Student: The target is a HicA-like toxin: MARVKKFDLVELDKDGWFSAKVSGKFRGLVEKTGRSNYTLHLGKRDVTNFKTKKALETWLTEKWA

The starting nanobody, numbered sequentially, is: QVQLVESGGGLVQPRGSLRLSCAASGFTSGILIVSWYRQAPGKEREMVSTILMFIGYANYSDSVKGRFTISRDNAKNTVYLHMNSLKPEDTAVYYCNAVLEGSSPWGQGTQVTVSS

Here is the predicted structure of the unmutated complex.
Amino acid sequence: MARVKKFDLVELDKDGWFSAKVSGKFRGLVEKTGRSNYTLHLGKRDVTNFKTKKALETWLTEKWA
Amino acid sequence: QVQLVESGGGLVQPRGSLRLSCAASGFTSGILIVSWYRQAPGKEREMVSTILMFIGYANYSDSVKGRFTISRDNAKNTVYLHMNSLKPEDTAVYYCNAVLEGSSPWGQGTQVTVSS
């Protein structure tokens, strides 16, 4: 199966905030609060933290496979 | 294009309450984040509260935490700042800011004055 998921973090005009997209679709807001903390906001109480951009990419692309 | 109009400011006594509104119009993409900022004379503009419009998650500066509440009405494209237990140091012009992909417009501001 040759499937490519394109992950994008689009920097917003607010320091440390990004729009996370998978294959062009908005999937959540991301707040970077330090060198090793990416907080993904999906729902009111669904906050998931990652130490690296790559970990966030892997998790989000697997969720939206 | 995107217009933000603040309202609800005024003169209030200490320990009083006010509700500010930020009404948005003219947008062609979703508003992602709305924040309230304030600026007192001779001071830098400072963040007061932020709400993630998609999910309703909210955050507050330490100076207002427990006294102010930010909320949204997605049907009206309006964000509110409920201000309680007001103090003279809350006196400022309050601005709303919206973040969209590609732009981050500001409103014109609304004056809040807490008598001393």

Tutor: All structures and binding effects here are computed predictions, not laboratory measurements.

Student: Binder Ile33 rests against target Lys14 and Trp17, and binder Leu52 against target Trp17, Leu29 and His41. Is predicted binding lower or higher after I33P/L52V?

Tutor: Lower, with no reliable placement on the target. Proline may distort CDR1, and valine may be too short to replace leucine.

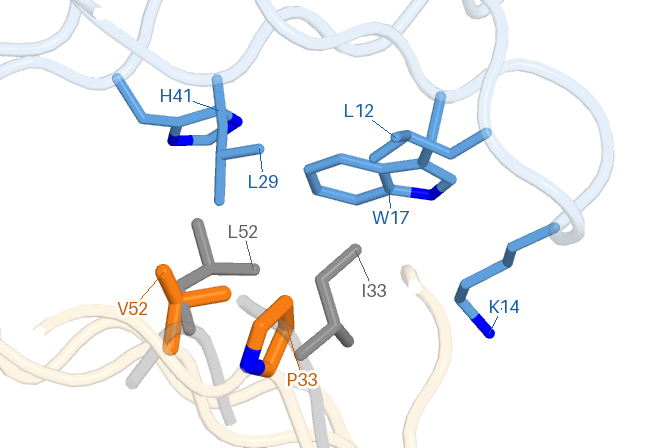
I33P/L52V overlaid on the earlier pose near target Lys14, Trp17 and His41, with old side chains gray, new ones orange and target residues blue. The close-ups each come from a single predicted structure, whose polar contacts are dashed; a bond that most other predictions lack is treated as absent in the text.

Student: Binder Tyr57, like Leu52, touches target His41. Would L52K/Y57L strengthen the modelled grip?

Tutor: No, it weakens the predicted grip, and the pose is uncertain. Lysine probably brings an unwelcome charge into a largely hydrophobic patch.

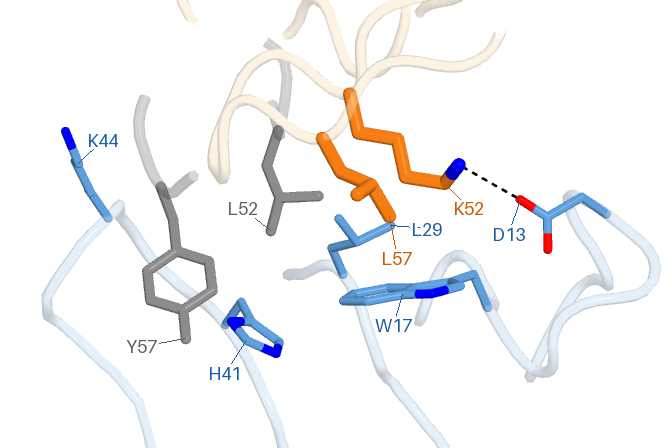
L52K/Y57L near target Trp17, Leu29 and His41.

Student: I33V/S104G trims binder Ile33, on target Lys14 and Trp17, and binder Ser104, which grazes target Asp13. Weaker or stronger?

Tutor: Weaker, the prediction says, without dependable contacts. Valine may lose packing, while glycine may loosen CDR3.

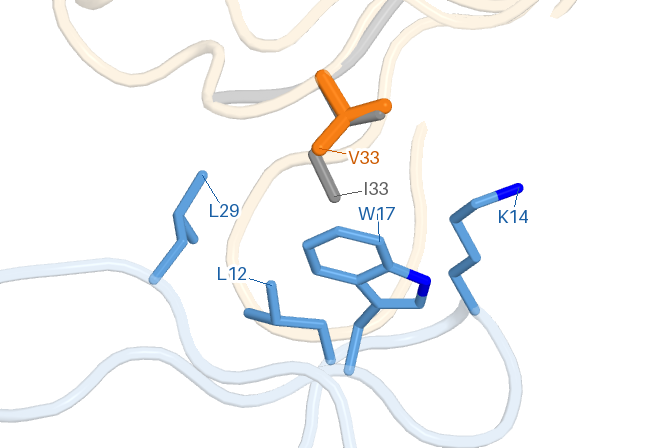
I33V overlaid on the earlier pose near target Lys14 and Trp17.

Student: Binder Leu32 nestles among target Leu12, Phe26 and Leu29, while binder Tyr57 meets target His41. Is binding lower or higher after L32I/Y57F?

Tutor: Predicted binding is lower, and no clear pose emerges. Both substitutions are conservative, so leucine's shape or tyrosine's hydroxyl may matter.

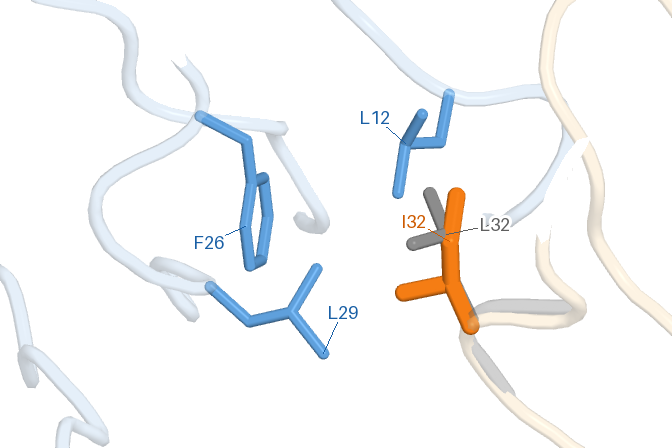
L32I overlaid on the earlier pose near target Leu12, Phe26 and Leu29.

Student: Binder Ile55 lies along target His41, Leu42 and Gly43, and binder Leu52 on the target's Trp17 patch. Would L52I/I55S strengthen the grip?

Tutor: Yes, it strengthens predicted binding, and this mutant becomes the working design. Ile52 keeps leucine's partners, Ser55 touches only target Gly43, and binder Phe54 gains target His41, Leu42 and Gly43. The smaller serine may make room for that ring.

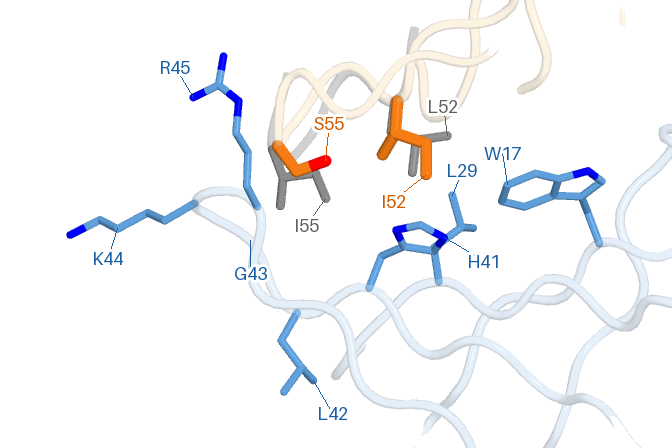
L52I/I55S near target Trp17, Leu29, His41 and Gly43.

Student: I52K/F54V replaces that isoleucine on target Trp17 and that ring, which also covers target Phe26 and Leu29. Weaker or stronger?

Tutor: Much weaker in the prediction, with no trustworthy pose. Adding charge and removing the ring probably disrupts the hydrophobic centre.

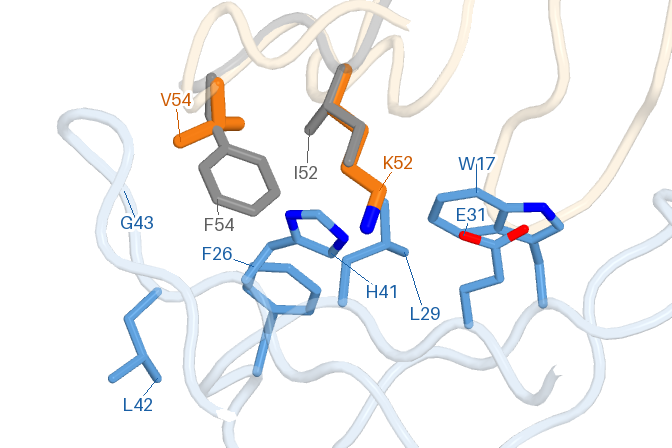
I52K/F54V overlaid on the earlier pose near target Trp17, Phe26 and His41.

Student: Binder Ser35 only brushes target Lys14, while binder Phe54 spans target Phe26 and His41. Is binding lower or higher after S35Y/F54E?

Tutor: Far lower, as computed, and the placement is unresolved. Glutamate likely suits the ring's nonpolar surroundings poorly, and tyrosine may crowd position 35.

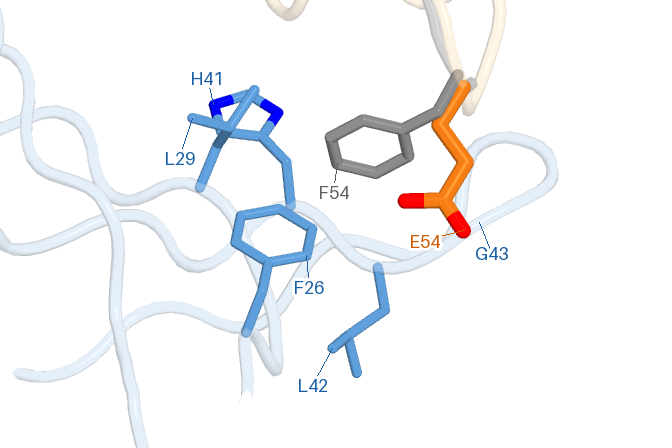
F54E near target Phe26, Leu29 and His41.

Student: Neither Val34 nor Gly56 of the binder touches the target consistently. Would V34M/G56D strengthen the grip?

Tutor: Yes, predicted binding strengthens, and both substitutions are kept. Asp56 forms a backbone-to-backbone hydrogen bond with target Lys44 and a salt bridge with target Arg45. Binder Phe54 also bonds to that Lys44 backbone, and binder Ser35 and Thr50 to target Lys14, though binder Ser55 leaves target Gly43. Met34 makes no steady contact, so aspartate beside a basic loop is the likelier contributor.

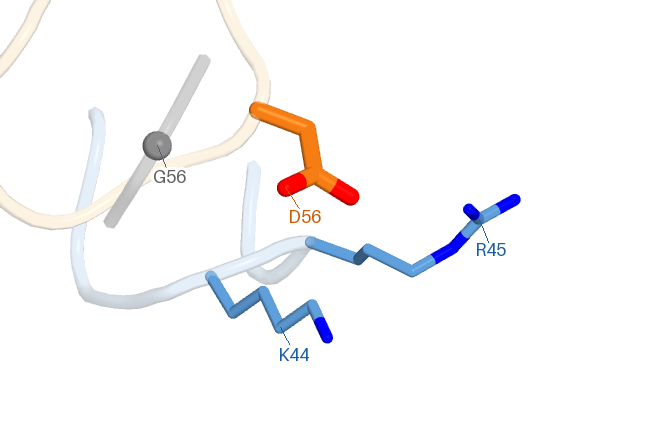
G56D near target Lys44 and Arg45.

Student: Binder Thr28 has no regular target partner, and binder Leu100 just skims target Leu12. Weaker or stronger with T28V/L100M?

Tutor: Stronger, by prediction, so this becomes the working design. Val28 still has no steady partner and Met100 still only skims that leucine, so the contacts don't explain the gain.

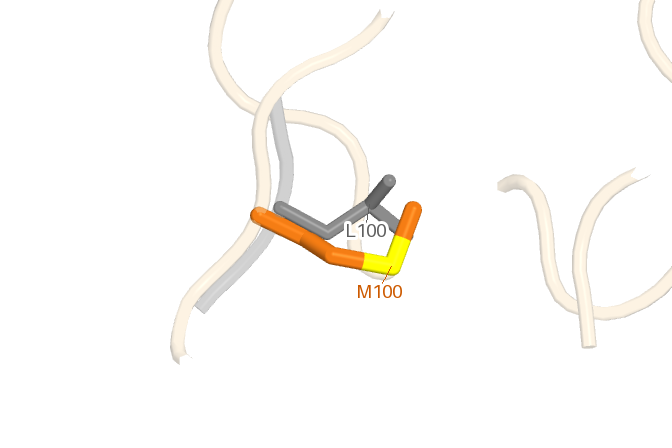
L100M, with no target residue close enough to draw.

Student: Binder Val99 sits against target Leu12 and Lys14. Binder Glu101 hydrogen-bonds to target Ser19 and forms a salt bridge with target Lys21. Is binding lower or higher after V99K/E101Y?

Tutor: It is predicted to be far lower, with no credible pose. Tyrosine cannot keep the salt bridge, and the new lysine may repel target Lys14.

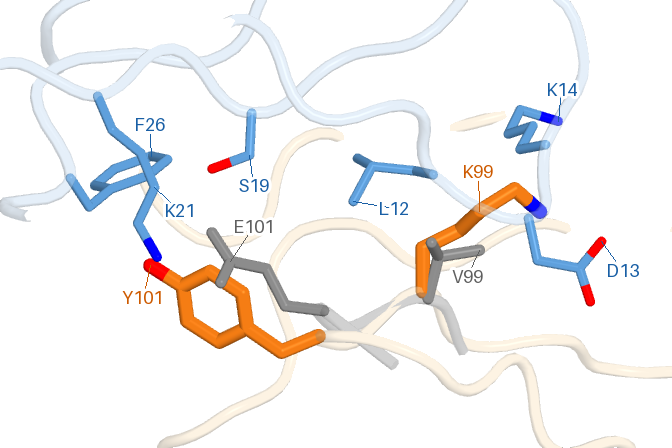
V99K/E101Y overlaid on the earlier pose near target Lys14, Ser19 and Lys21.

Student: Binder Ser35 and Ser104 now hydrogen-bond to target Lys14 and Asp13, respectively. Would S35D/S104D strengthen the grip?

Tutor: No, the modelled grip weakens greatly, leaving the contacts uncertain. Asp104 may repel target Asp13, and Asp35 may be costly to bury even beside a lysine.

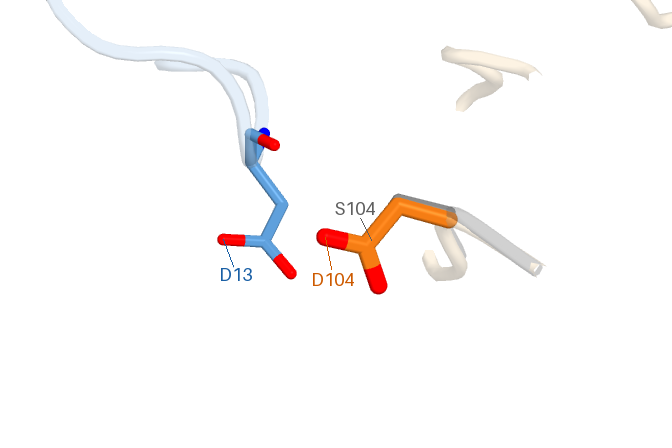
S104D overlaid on the earlier pose near target Asp13.

Student: L32W/S55Q enlarges binder Leu32, among target Leu12, Phe26 and Leu29, and binder Ser55, now against target Lys44. Weaker or stronger?

Tutor: Much weaker, as modelled, and without a settled pose. Either larger side chain could overfill its space.

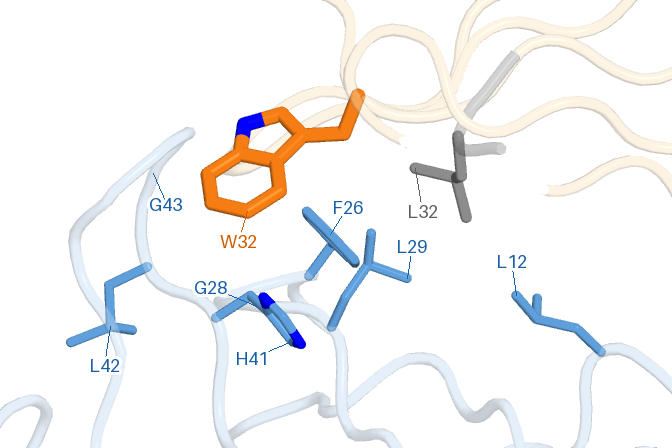
L32W near target Leu12, Phe26 and Leu29.

Student: Binder Tyr57 now leans on target Trp17 and His41 and hydrogen-bonds to target Glu31. Is binding lower or higher after S55E/Y57N, which also replaces the serine beside target Lys44?

Tutor: Far lower in the prediction. Glu55 hydrogen-bonds to target His41 and touches target Gly43, but Asn57 finds no steady partner. Binder Ser35 and Thr50 lose contacts with target Lys14, and binder Asp56 loses its backbone bond to target Lys44. The new contacts apparently cannot offset these losses.

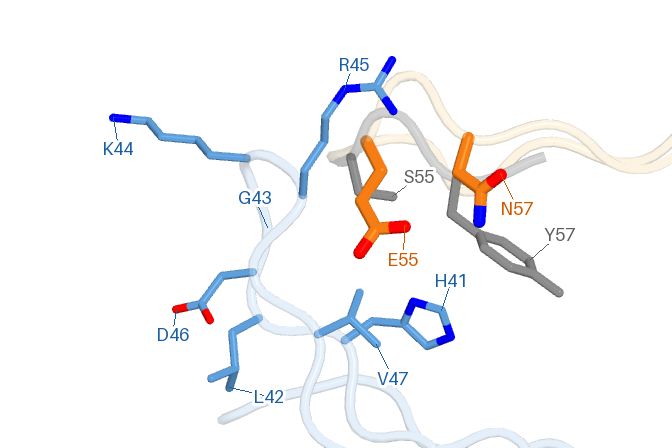
S55E/Y57N near target His41, Gly43 and Lys44.

Student: Binder Asp56 holds target Lys44 and Arg45, while binder Ser103 has no stable contact. Would D56G/S103G strengthen the grip?

Tutor: No, the predicted grip weakens sharply. Gly56 lets go of the loop, and binder Ser35 and Thr50 lose target Lys14. In return, binder Ser55 regains target Gly43 and Gly103 grazes target Asp13. This largely reverses the contact changes seen when aspartate arrived, suggesting that it anchors the interface.

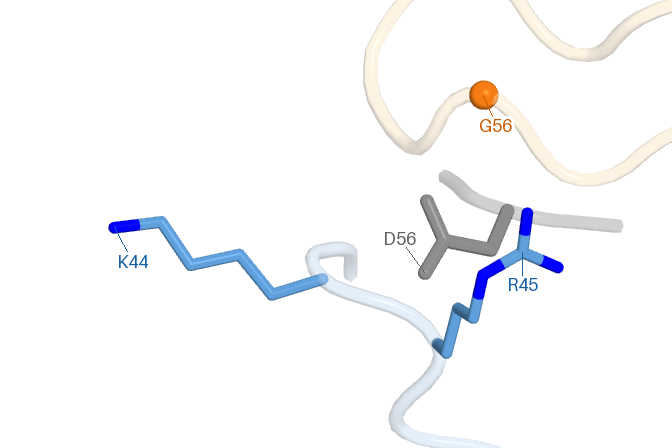
D56G near target Lys44 and Arg45.

Student: L32I/D56L changes that same aspartate and the binder leucine on target Leu12, Phe26 and Leu29. Weaker or stronger?

Tutor: Weaker, as computed. Ile32 retains only target Leu29. Leu56 keeps the backbone bond to target Lys44 and lies against target Arg45, without a salt bridge. Lost packing and lost charge pairing could both contribute.

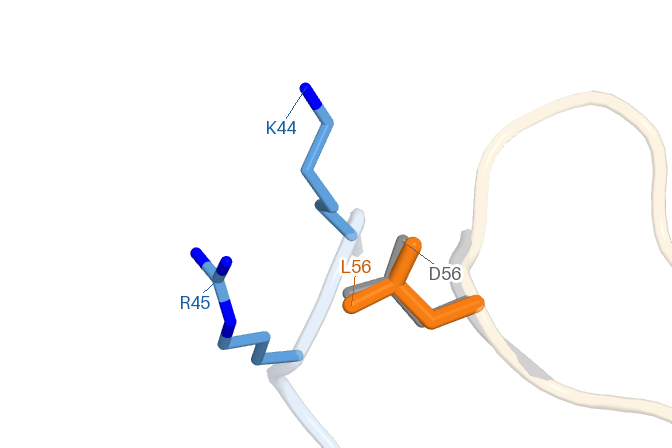
D56L near target Lys44 and Arg45.

Student: L32K/Y57S replaces the binder's leucine beside target Phe26 and its tyrosine on target Trp17, Glu31 and His41. Is binding lower or higher?

Tutor: Predicted binding is far lower, with no convincing placement. Lysine probably fits the hydrophobic patch badly, and serine lacks tyrosine's reach.

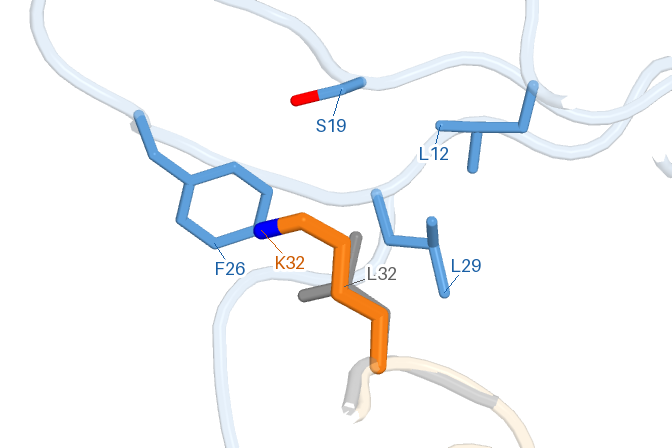
L32K overlaid on the earlier pose near target Leu12, Phe26 and Leu29.

Student: Binder Phe54 covers target Phe26, Leu29, His41 and Gly43, and binder Ser104 bonds to target Asp13. Would F54K/S104T strengthen the grip?

Tutor: No, the expected grip is much weaker, and the pose is unclear. Threonine keeps a hydroxyl, so trading the ring for a charge seems the likelier cause.

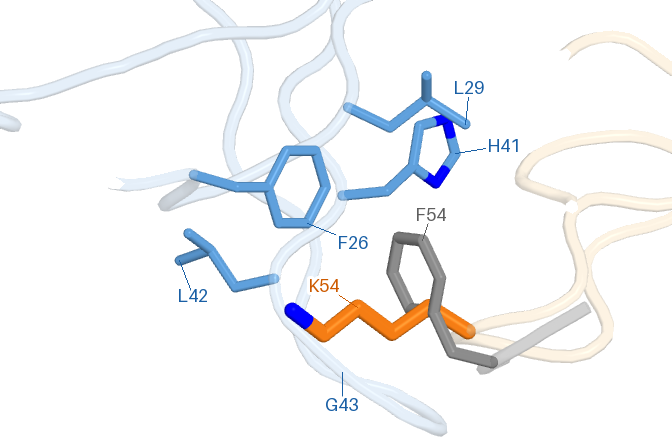
F54K overlaid on the earlier pose near target Phe26, Leu29 and His41.

Student: Which design comes out best overall?

Tutor: The one carrying T28V/V34M/L52I/I55S/G56D/L100M. It is predicted to bind far better than the start, with moderate confidence in its interface.

Its sequence is: QVQLVESGGGLVQPRGSLRLSCAASGFVSGILIMSWYRQAPGKEREMVSTIIMFSDYANYSDSVKGRFTISRDNAKNTVYLHMNSLKPEDTAVYYCNAVMEGSSPWGQGTQVTVSS

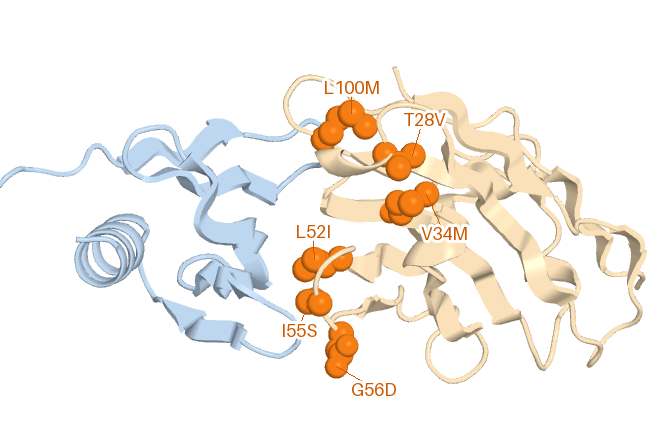
The final complex, with the target pale blue, the binder pale orange and side chains that differ from the start as orange spheres.

Student: What does this target want from a binder?

Tutor: Substitutions came in pairs, so individual preferences are inferences. The predictions favor a hydrophobic centre, with aliphatic binder Leu32, Ile33, Ile52 and Val99 and aromatic Phe54 and Tyr57 covering target Leu12, Trp17, Phe26, Leu29 and His41, and a small serine at binder position 55.

Around it, they favor matched polar partners: binder Asp56 for target Lys44 and Arg45, and binder Glu101 for target Ser19 and Lys21. Binder Ser35, Tyr37 and Thr50 hydrogen-bond to target Lys14, binder Tyr57 to target Glu31, and binder Ser104 to target Asp13.

On the binder, they argue against charges at 32, 52, 54 or 99, reshaping Leu32 or Ile33, enlarging the serines at 35, 55 or 104, and giving up the rings at 54 and 57 or the acids at 56 and 101.